# Tuning a minibinder against a putative anaerobic sulfatase-maturating enzyme

The target, from Holdemania filiformis and possibly a single domain of the enzyme: MNEETMKILIDKTLDFFREEVTITFAFQGGEPTVAGLDYFRRFIRRVNLKKKSYHLIQYALQTNATLLNDEWIRFLKQNRFLVGVSLDGYAAQHNAMRPDAKGQGTFARILENIEKLRQAKIDFNILTVLTRQLAEHPKELFEFYLEHHFDYIQLIPCLPPLEELNDPYSRHRRLSSGFTTNFSSCGWKN

The starting 65-residue minibinder: NDGKPFDIRVYPDRTIASIEFPVRDKDGNVLFILEFTFPPKATISLDELEALLWDLAEYAAQLGQ

Here is the predicted structure of the unmutated complex.
Amino acid sequence: MNEETMKILIDKTLDFFREEVTITFAFQGGEPTVAGLDYFRRFIRRVNLKKKSYHLIQYALQTNATLLNDEWIRFLKQNRFLVGVSLDGYAAQHNAMRPDAKGQGTFARILENIEKLRQAKIDFNILTVLTRQLAEHPKELFEFYLEHHFDYIQLIPCLPPLEELNDPYSRHRRLSSGFTTNFSSCGWKN
Amino acid sequence: NDGKPFDIRVYPDRTIASIEFPVRDKDGNVLFILEFTFPPKATISLDELEALLWDLAEYAAQLGQ
Repeated sequence: MNEETMKILIDKTLDFFREEVTITFAFQGGEPTVAGLDYFRRFIRRVNLKKKSYHLIQYALQTNATLLNDEWIRFLKQNRFLVGVSLDGYAAQHNAMRPDAKGQGTFARILENIEKLRQAKIDFNILTVLTRQLAEHPKELFEFYLEHHFDYIQLIPCLPPLEELNDPYSRHRRLSSGFTTNFSSCGWKN
Repeated sequence: NDGKPFDIRVYPDRTIASIEFPVRDKDGNVLFILEFTFPPKATISLDELEALLWDLAEYAAQLGQ
């Protein structure tokens, strides 16, 4: 999204609300970090310029975490981002589902970046798309989460399209709505 | 859903509680999700809010060339 479009969307959103509201900007879809850190800095700068005292602003990022670095970690911490990390279970399952641009696995890199998030005390959860293969081995999946001390986990079932799939009061985190509509990404078919 | 690009939830007294709005470009790709959460008894007009959300949706749909 170009800078002028970004500013117009932010301005239209913030200028409309003249009373108490919580506004969450949840970046997801594709890999948001590909836009680059400078894009996110400009986004937040515009929001801070335009927000009023009655706007409570929250930020969330859903990411595969492969492009995170120390500069990203500082940025996410400074702006109190809630971070969702896509991780599809233990190494063999994850690397089959999420190869990098060279077709190589990303599991070790993602775990390293998760540890950086933990050391920085950034709030994060793990998002796992529950494919049929993972669902057939639930003990192994939960043992993996326990081994790595992942305390906040969101499982996204790979289901046929279902309207109104989500109950807004029962969801653990708000980042899941975009993923529940992306049926083709779960290896379900064709 | 009735084909609207946003989802509105209400409190038991029918005042607006929250809105989830995936902001999409012309190709349907999600740019980001906006969520608005309101305290009980917010005075915001549903008609004005829906007009804003349609305006944002139409503006975002011009993107993604």

The site combines a target strand, V21 to F27, with a helical face carrying T5, I8, L9, K12, T13 and F16, followed by loop residues F17, E19 and E20. The binder's third strand pairs with the target strand, and its helix lies against the helical face. All structures and effects here come from computation, not experiment. Every mutation is in the binder, and each design is compared with the working design, the best so far.

## 1. What do L56->A and Y59->N do?

The pair is computed to be strongly unfavorable. In the starting helix, L56 rests against target K12, while Y59 covers target T5, I8 and L9. The variant has no reliable docked structure, perhaps because the smaller side chains leave this largely nonpolar surface uncovered.

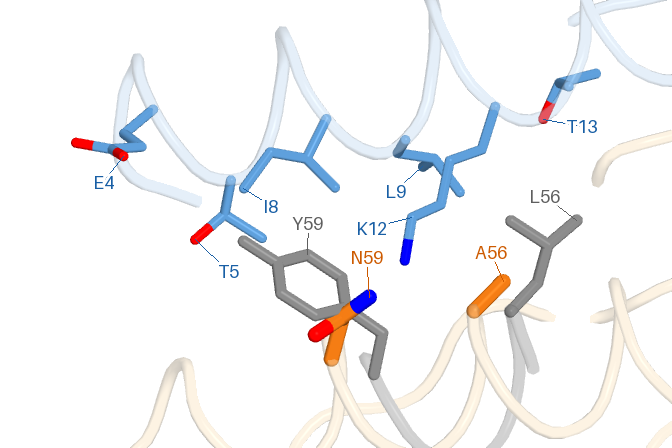
L56->A and Y59->N near target T5, I8, L9 and K12, with old side chains gray, new ones orange and target residues blue. The close-ups each come from a single predicted structure, whose polar contacts are dashed; the discussion ignores those that don't recur across predictions.

## 2. How do F32->L and L49->P fare?

Predicted binding is about the same, so the start remains the working design. Leucine 32 still reaches target F25, F27 and F43, trading M1 and L9 for A26. Proline 49 gives up target F16 and F17, but binder L56 and I19 pick up those rings, which may compensate.

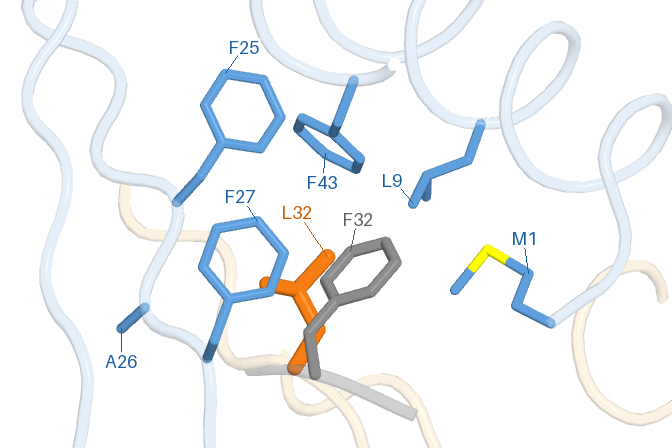
F32->L among target M1, L9, F25, F27 and F43.

## 3. What comes of I33->F and E48->W?

This design badly underperforms in silico. Binder I33 hydrogen-bonds through its backbone to target A26 and leans on Q28, while binder E48 lies against target F16. With aromatics at both positions, the complex cannot be modelled with confidence. Either ring may be too bulky.

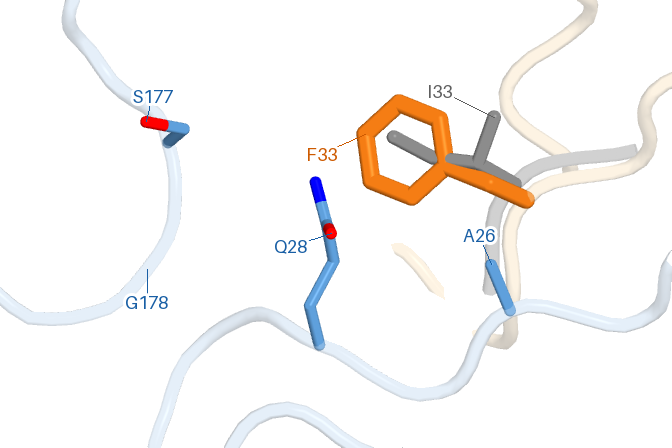
I33->F beside target A26 and Q28.

## 4. What about L31->K and I33->L?

Predicted binding is much weaker. Position 31, in the pairing strand, goes from grazing target M1 to grazing Q28 and G29. Leucine 33 keeps the backbone bond to target A26 but packs there instead of on Q28. Binder L34 also loses target T13, and I44 loses F16, suggesting a wider loosening.

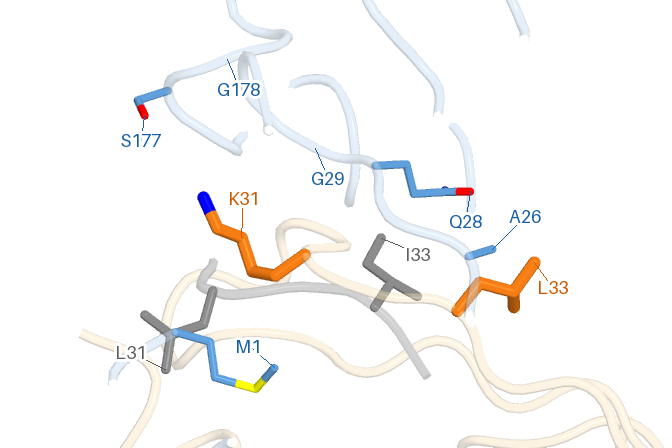
L31->K and I33->L near target M1, A26, Q28 and G29.

## 5. Do K41->D and Q65->N change anything?

The pair is computed to be favorable and is carried into the working design. Neither loop position makes lasting contact with the target, before or after. Binder Y59 gains packing against target K12, but the contacts do not explain how these mutations help.

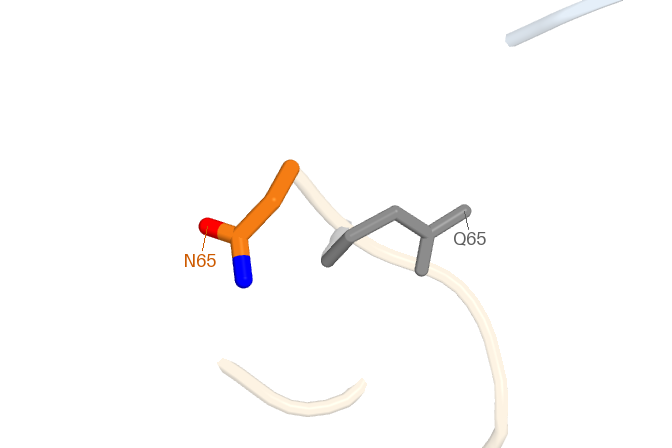
Q65->N, with no target residue close enough to draw.

## 6. What follows from R24->M and L34->F?

The result is a large predicted loss, with no dependable binding mode. Binder R24, in the second strand, has no stable contact to give up. Binder L34 sits between target T13 and F25, where a rigid ring may not fit, though the mutations are not tested separately.

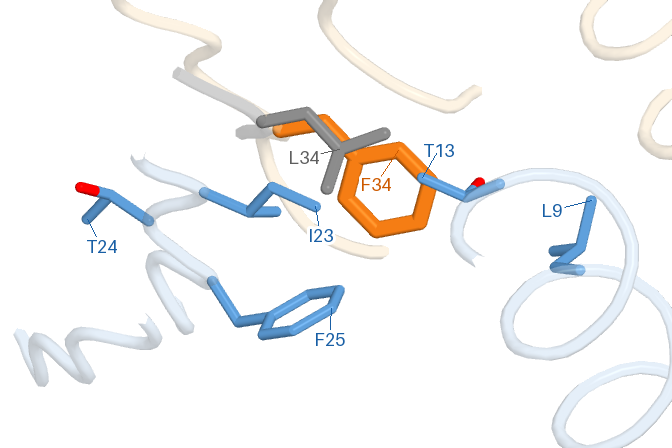
L34->F near target L9, T13 and F25.

## 7. How does the helix take E48->I and L52->M?

The design falls far behind in silico and cannot be placed reliably on the target. Binder E48 and L52 both lie against target F16, and L52 also meets F17. Both replacements are hydrophobic, so offering these rings more nonpolar surface is apparently not enough.

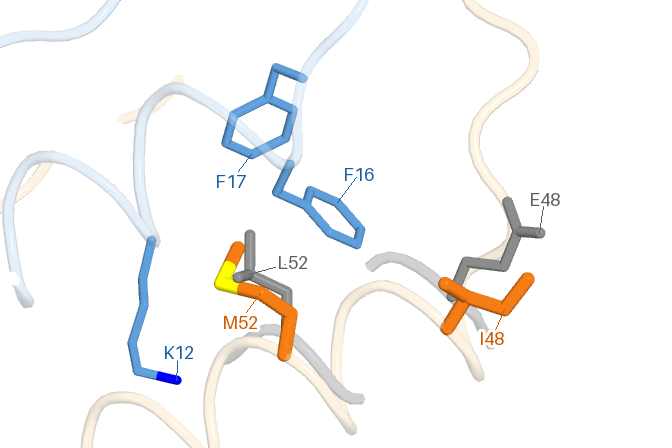
E48->I and L52->M near target K12, F16 and F17.

## 8. What is the effect of R24->Q and L52->I?

The combination is computed to be very unfavorable. Position 24 stays off the interface, and isoleucine 52 retains target F16 and F17. Around F16, binder I44 and E48 lose contact while D55 gains it. Isoleucine's branching near the backbone may disturb the helix, or R24 may support the binder's own fold.

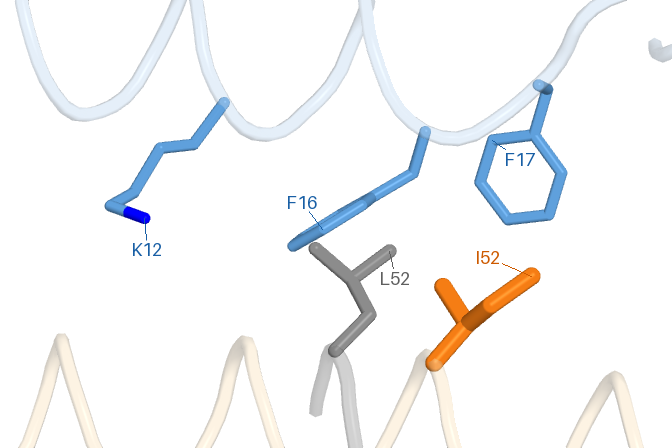
L52->I beside target F16 and F17.

## 9. Where do F36->L and T37->E lead?

Predicted binding is much stronger, and both mutations join the working design. Leucine 36 keeps target F17, V21 and I23 while releasing T13. Glutamate 37 preserves the backbone bond to target T22, and binder E35 now packs against target T24. A smaller side chain at 36 might let the strands settle together, but neither mutation can be credited alone.

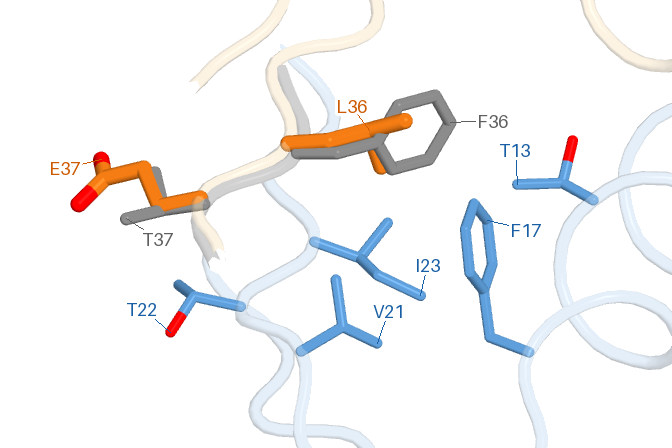
F36->L and T37->E near target T13, F17, V21, T22 and I23.

## 10. What happens with L34->F and A60->I?

This pair underperforms heavily in silico, leaving no trustworthy complex. Binder A60, in the helix, only brushes target L9, so isoleucine could crowd it. However, L34->F has now fared badly with different partners, which points toward limited room between target T13 and F25.

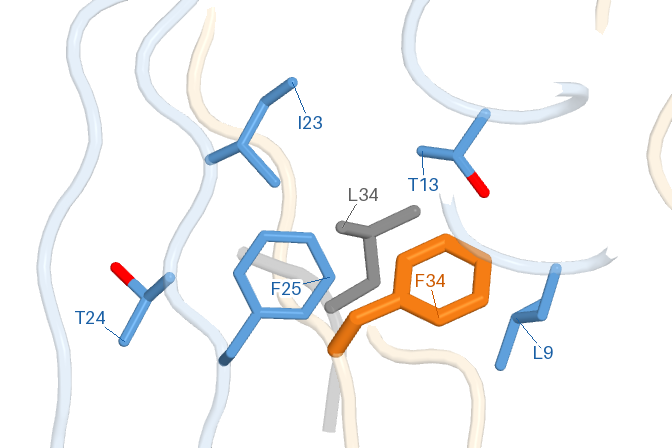
L34->F beside target T13, I23 and F25.

## 11. How do I19->V and I33->V compare?

They outperform the working design in silico, and both are kept. Position 19, in the second strand, has no persistent target contact either way. Valine 33 retains the backbone bond to target A26 and the packing on Q28, while binder D55 adds packing against target K12. Valine suits strands and may be all the bulk position 33 needs, though its share of the gain is unknown.

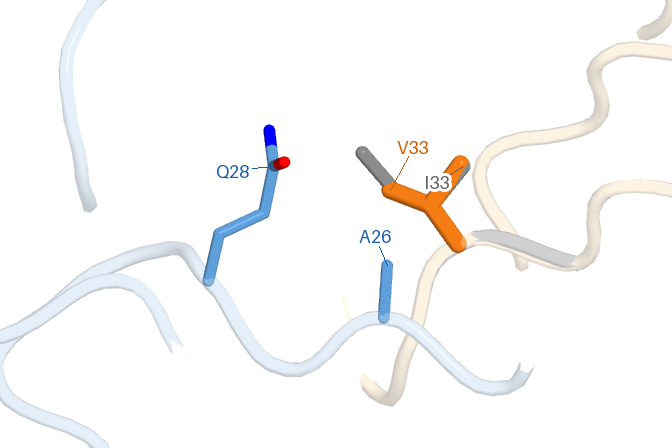
I33->V next to target A26 and Q28.

## 12. What results from L36->M and Y59->Q?

The pair is computed to be neutral and is not adopted. Methionine 36 holds target F17 but loses V21 and I23. Glutamine 59 keeps target I8 and K12 but loses T5 and L9. New contacts from binder A60 to target L9, and from L52 to K12, may offset the losses.

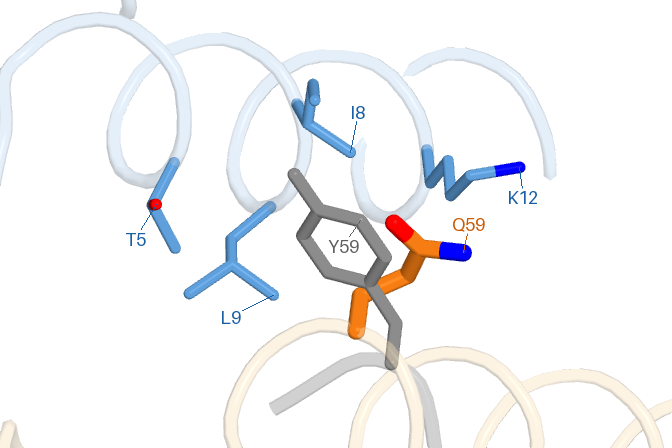
Y59->Q facing target T5, I8, L9 and K12.

## 13. What do E37->I and I44->T bring?

Predicted binding holds level, and the working design stays. Isoleucine 37 keeps the bond to target T22, which needs only the backbone. In the loop, threonine 44 loses target F17 but retains F16 and the backbone bond to E19. It adds a further hydrogen bond to E19, plausibly trading nonpolar packing for polar contact.

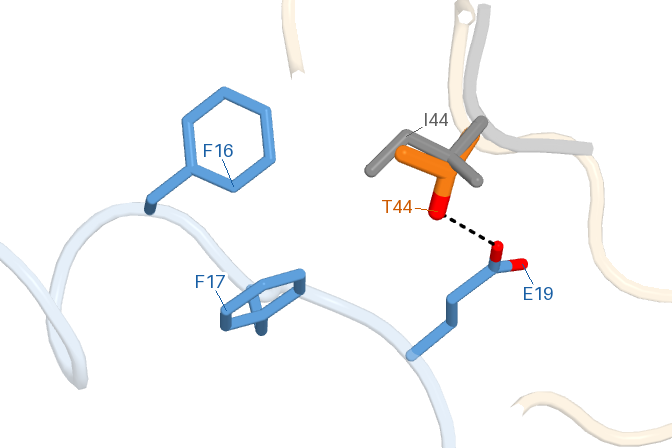
I44->T near target F16, F17 and E19.

## 14. How do L31->K and F38->L turn out?

Predicted binding is far weaker, and the docking becomes uncertain. In the working design, L31 packs against target M1, and F38 covers target F17 and V21. The mutations put a charge at one end of the pairing strand and remove a ring from the other. Lysine 31 also appears in design 4, making it suspect without clearing leucine 38.

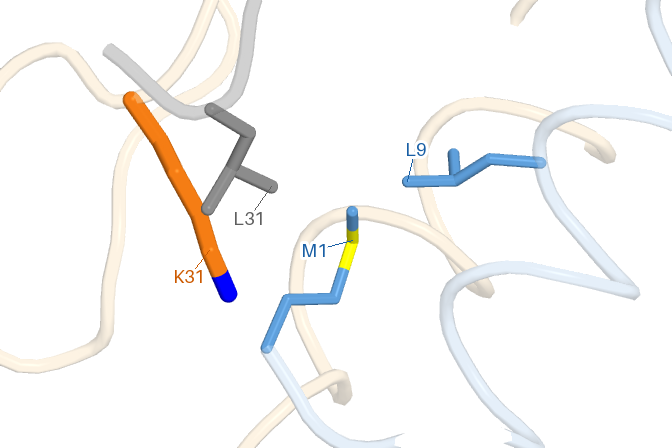
L31->K near target M1 and L9, with the variant laid onto the earlier design's pose.

## 15. What is the outcome of I44->Y and L52->W?

The design performs comparably in silico and is set aside. Both rings keep target F16 and F17. Tyrosine 44 hydrogen-bonds to the target backbone at R18 and E19, while tryptophan 52 bonds to the backbone of K12 and reaches T13. There seems to be room for bulk here, but binder L31, F32 and E48 each lose some packing, perhaps cancelling the gains.

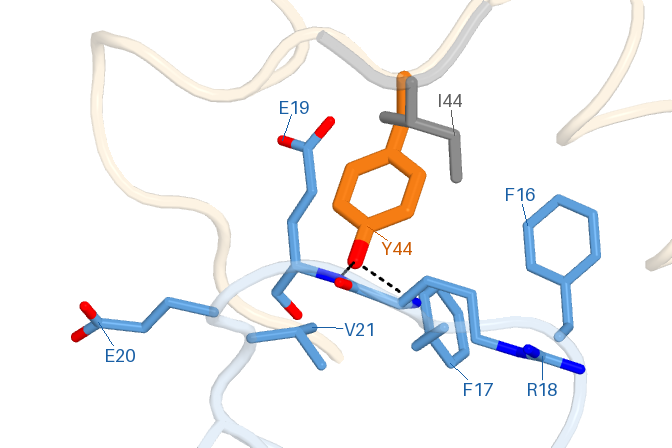
I44->Y near target F16, F17, R18 and E19.

## 16. How does the strand respond to V33->W and L34->Q?

The change is computed to be highly unfavorable, and no convincing complex forms. Tryptophan is far larger than the valine beside target A26 and Q28. Glutamine brings a polar amide to the spot where leucine meets target T13 and F25. Either could disrupt the strand pairing.

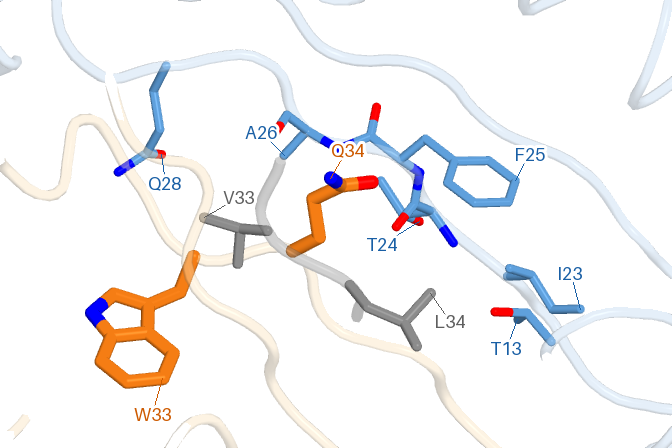
V33->W and L34->Q near target T13, F25, A26 and Q28, with the variant laid onto the earlier design's pose.

## 17. What about E37->D and A42->L?

Predicted binding hardly moves, so neither is kept. Aspartate 37 maintains the backbone bond to target T22. Leucine 42, in the loop, packs against target E19, which alanine only skims. Meanwhile binder I44 loses its backbone bond to E19 and E48 leaves target F16, possibly evening things out.

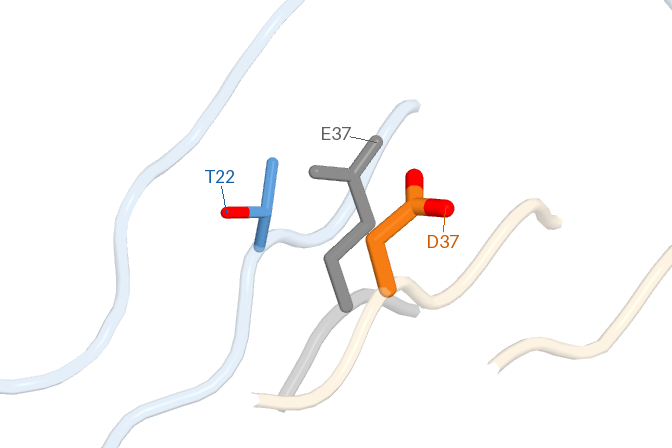
E37->D beside target T22.

## 18. What do E37->A and L52->M do?

They are computed to be neutral, leaving the working design in place. Alanine 37 still pairs with target T22, and methionine 52 still covers target F16 and F17. Tolerance of methionine here suggests that E48->I is the likelier problem in design 7, although the backgrounds differ.

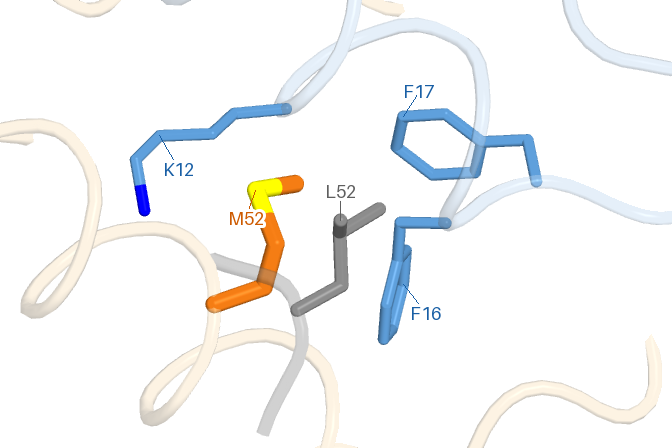
L52->M near target K12, F16 and F17.

## What this target asks of a binder

The best is design 11, which carries I19->V, I33->V, F36->L, T37->E, K41->D and Q65->N. Its interface is modelled with confidence, and its predicted binding is far stronger than the start's.

Its sequence: NDGKPFDIRVYPDRTIASVEFPVRDKDGNVLFVLELEFPPDATISLDELEALLWDLAEYAAQLGN

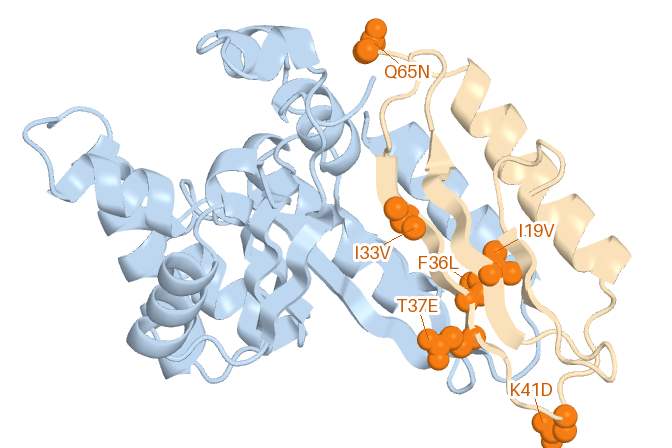
The final complex, with the target pale blue, the binder pale orange and side chains that differ from the start as orange spheres.

The predictions favor a strand that pairs with target T22, T24 and A26 through the backbones of binder positions 37, 35 and 33. Position 37 accepts varied side chains, while 33 does best with compact valine. Hydrophobic residues should flank these bonds: phenylalanine or leucine at 32 for target F25, F27 and F43, leucine at 34 for T13 and F25, and leucine at 36 and phenylalanine at 38 around F17 and V21.

Target F16 and F17 are covered by binder 44, 48, 49 and 52, with leucine, methionine or tryptophan tolerated at 52. The loop at 43 and 44 hydrogen-bonds to target E19. Binder D55 forms a salt bridge with target K12, while L56 and Y59 cover the neighboring helical face.

The predictions argue against lysine at 31, aromatics at 33, phenylalanine or glutamine at 34, isoleucine or tryptophan at 48, replacing R24, and shrinking 56 and 59 together. Since every mutation comes paired with another, these cautions remain inferences.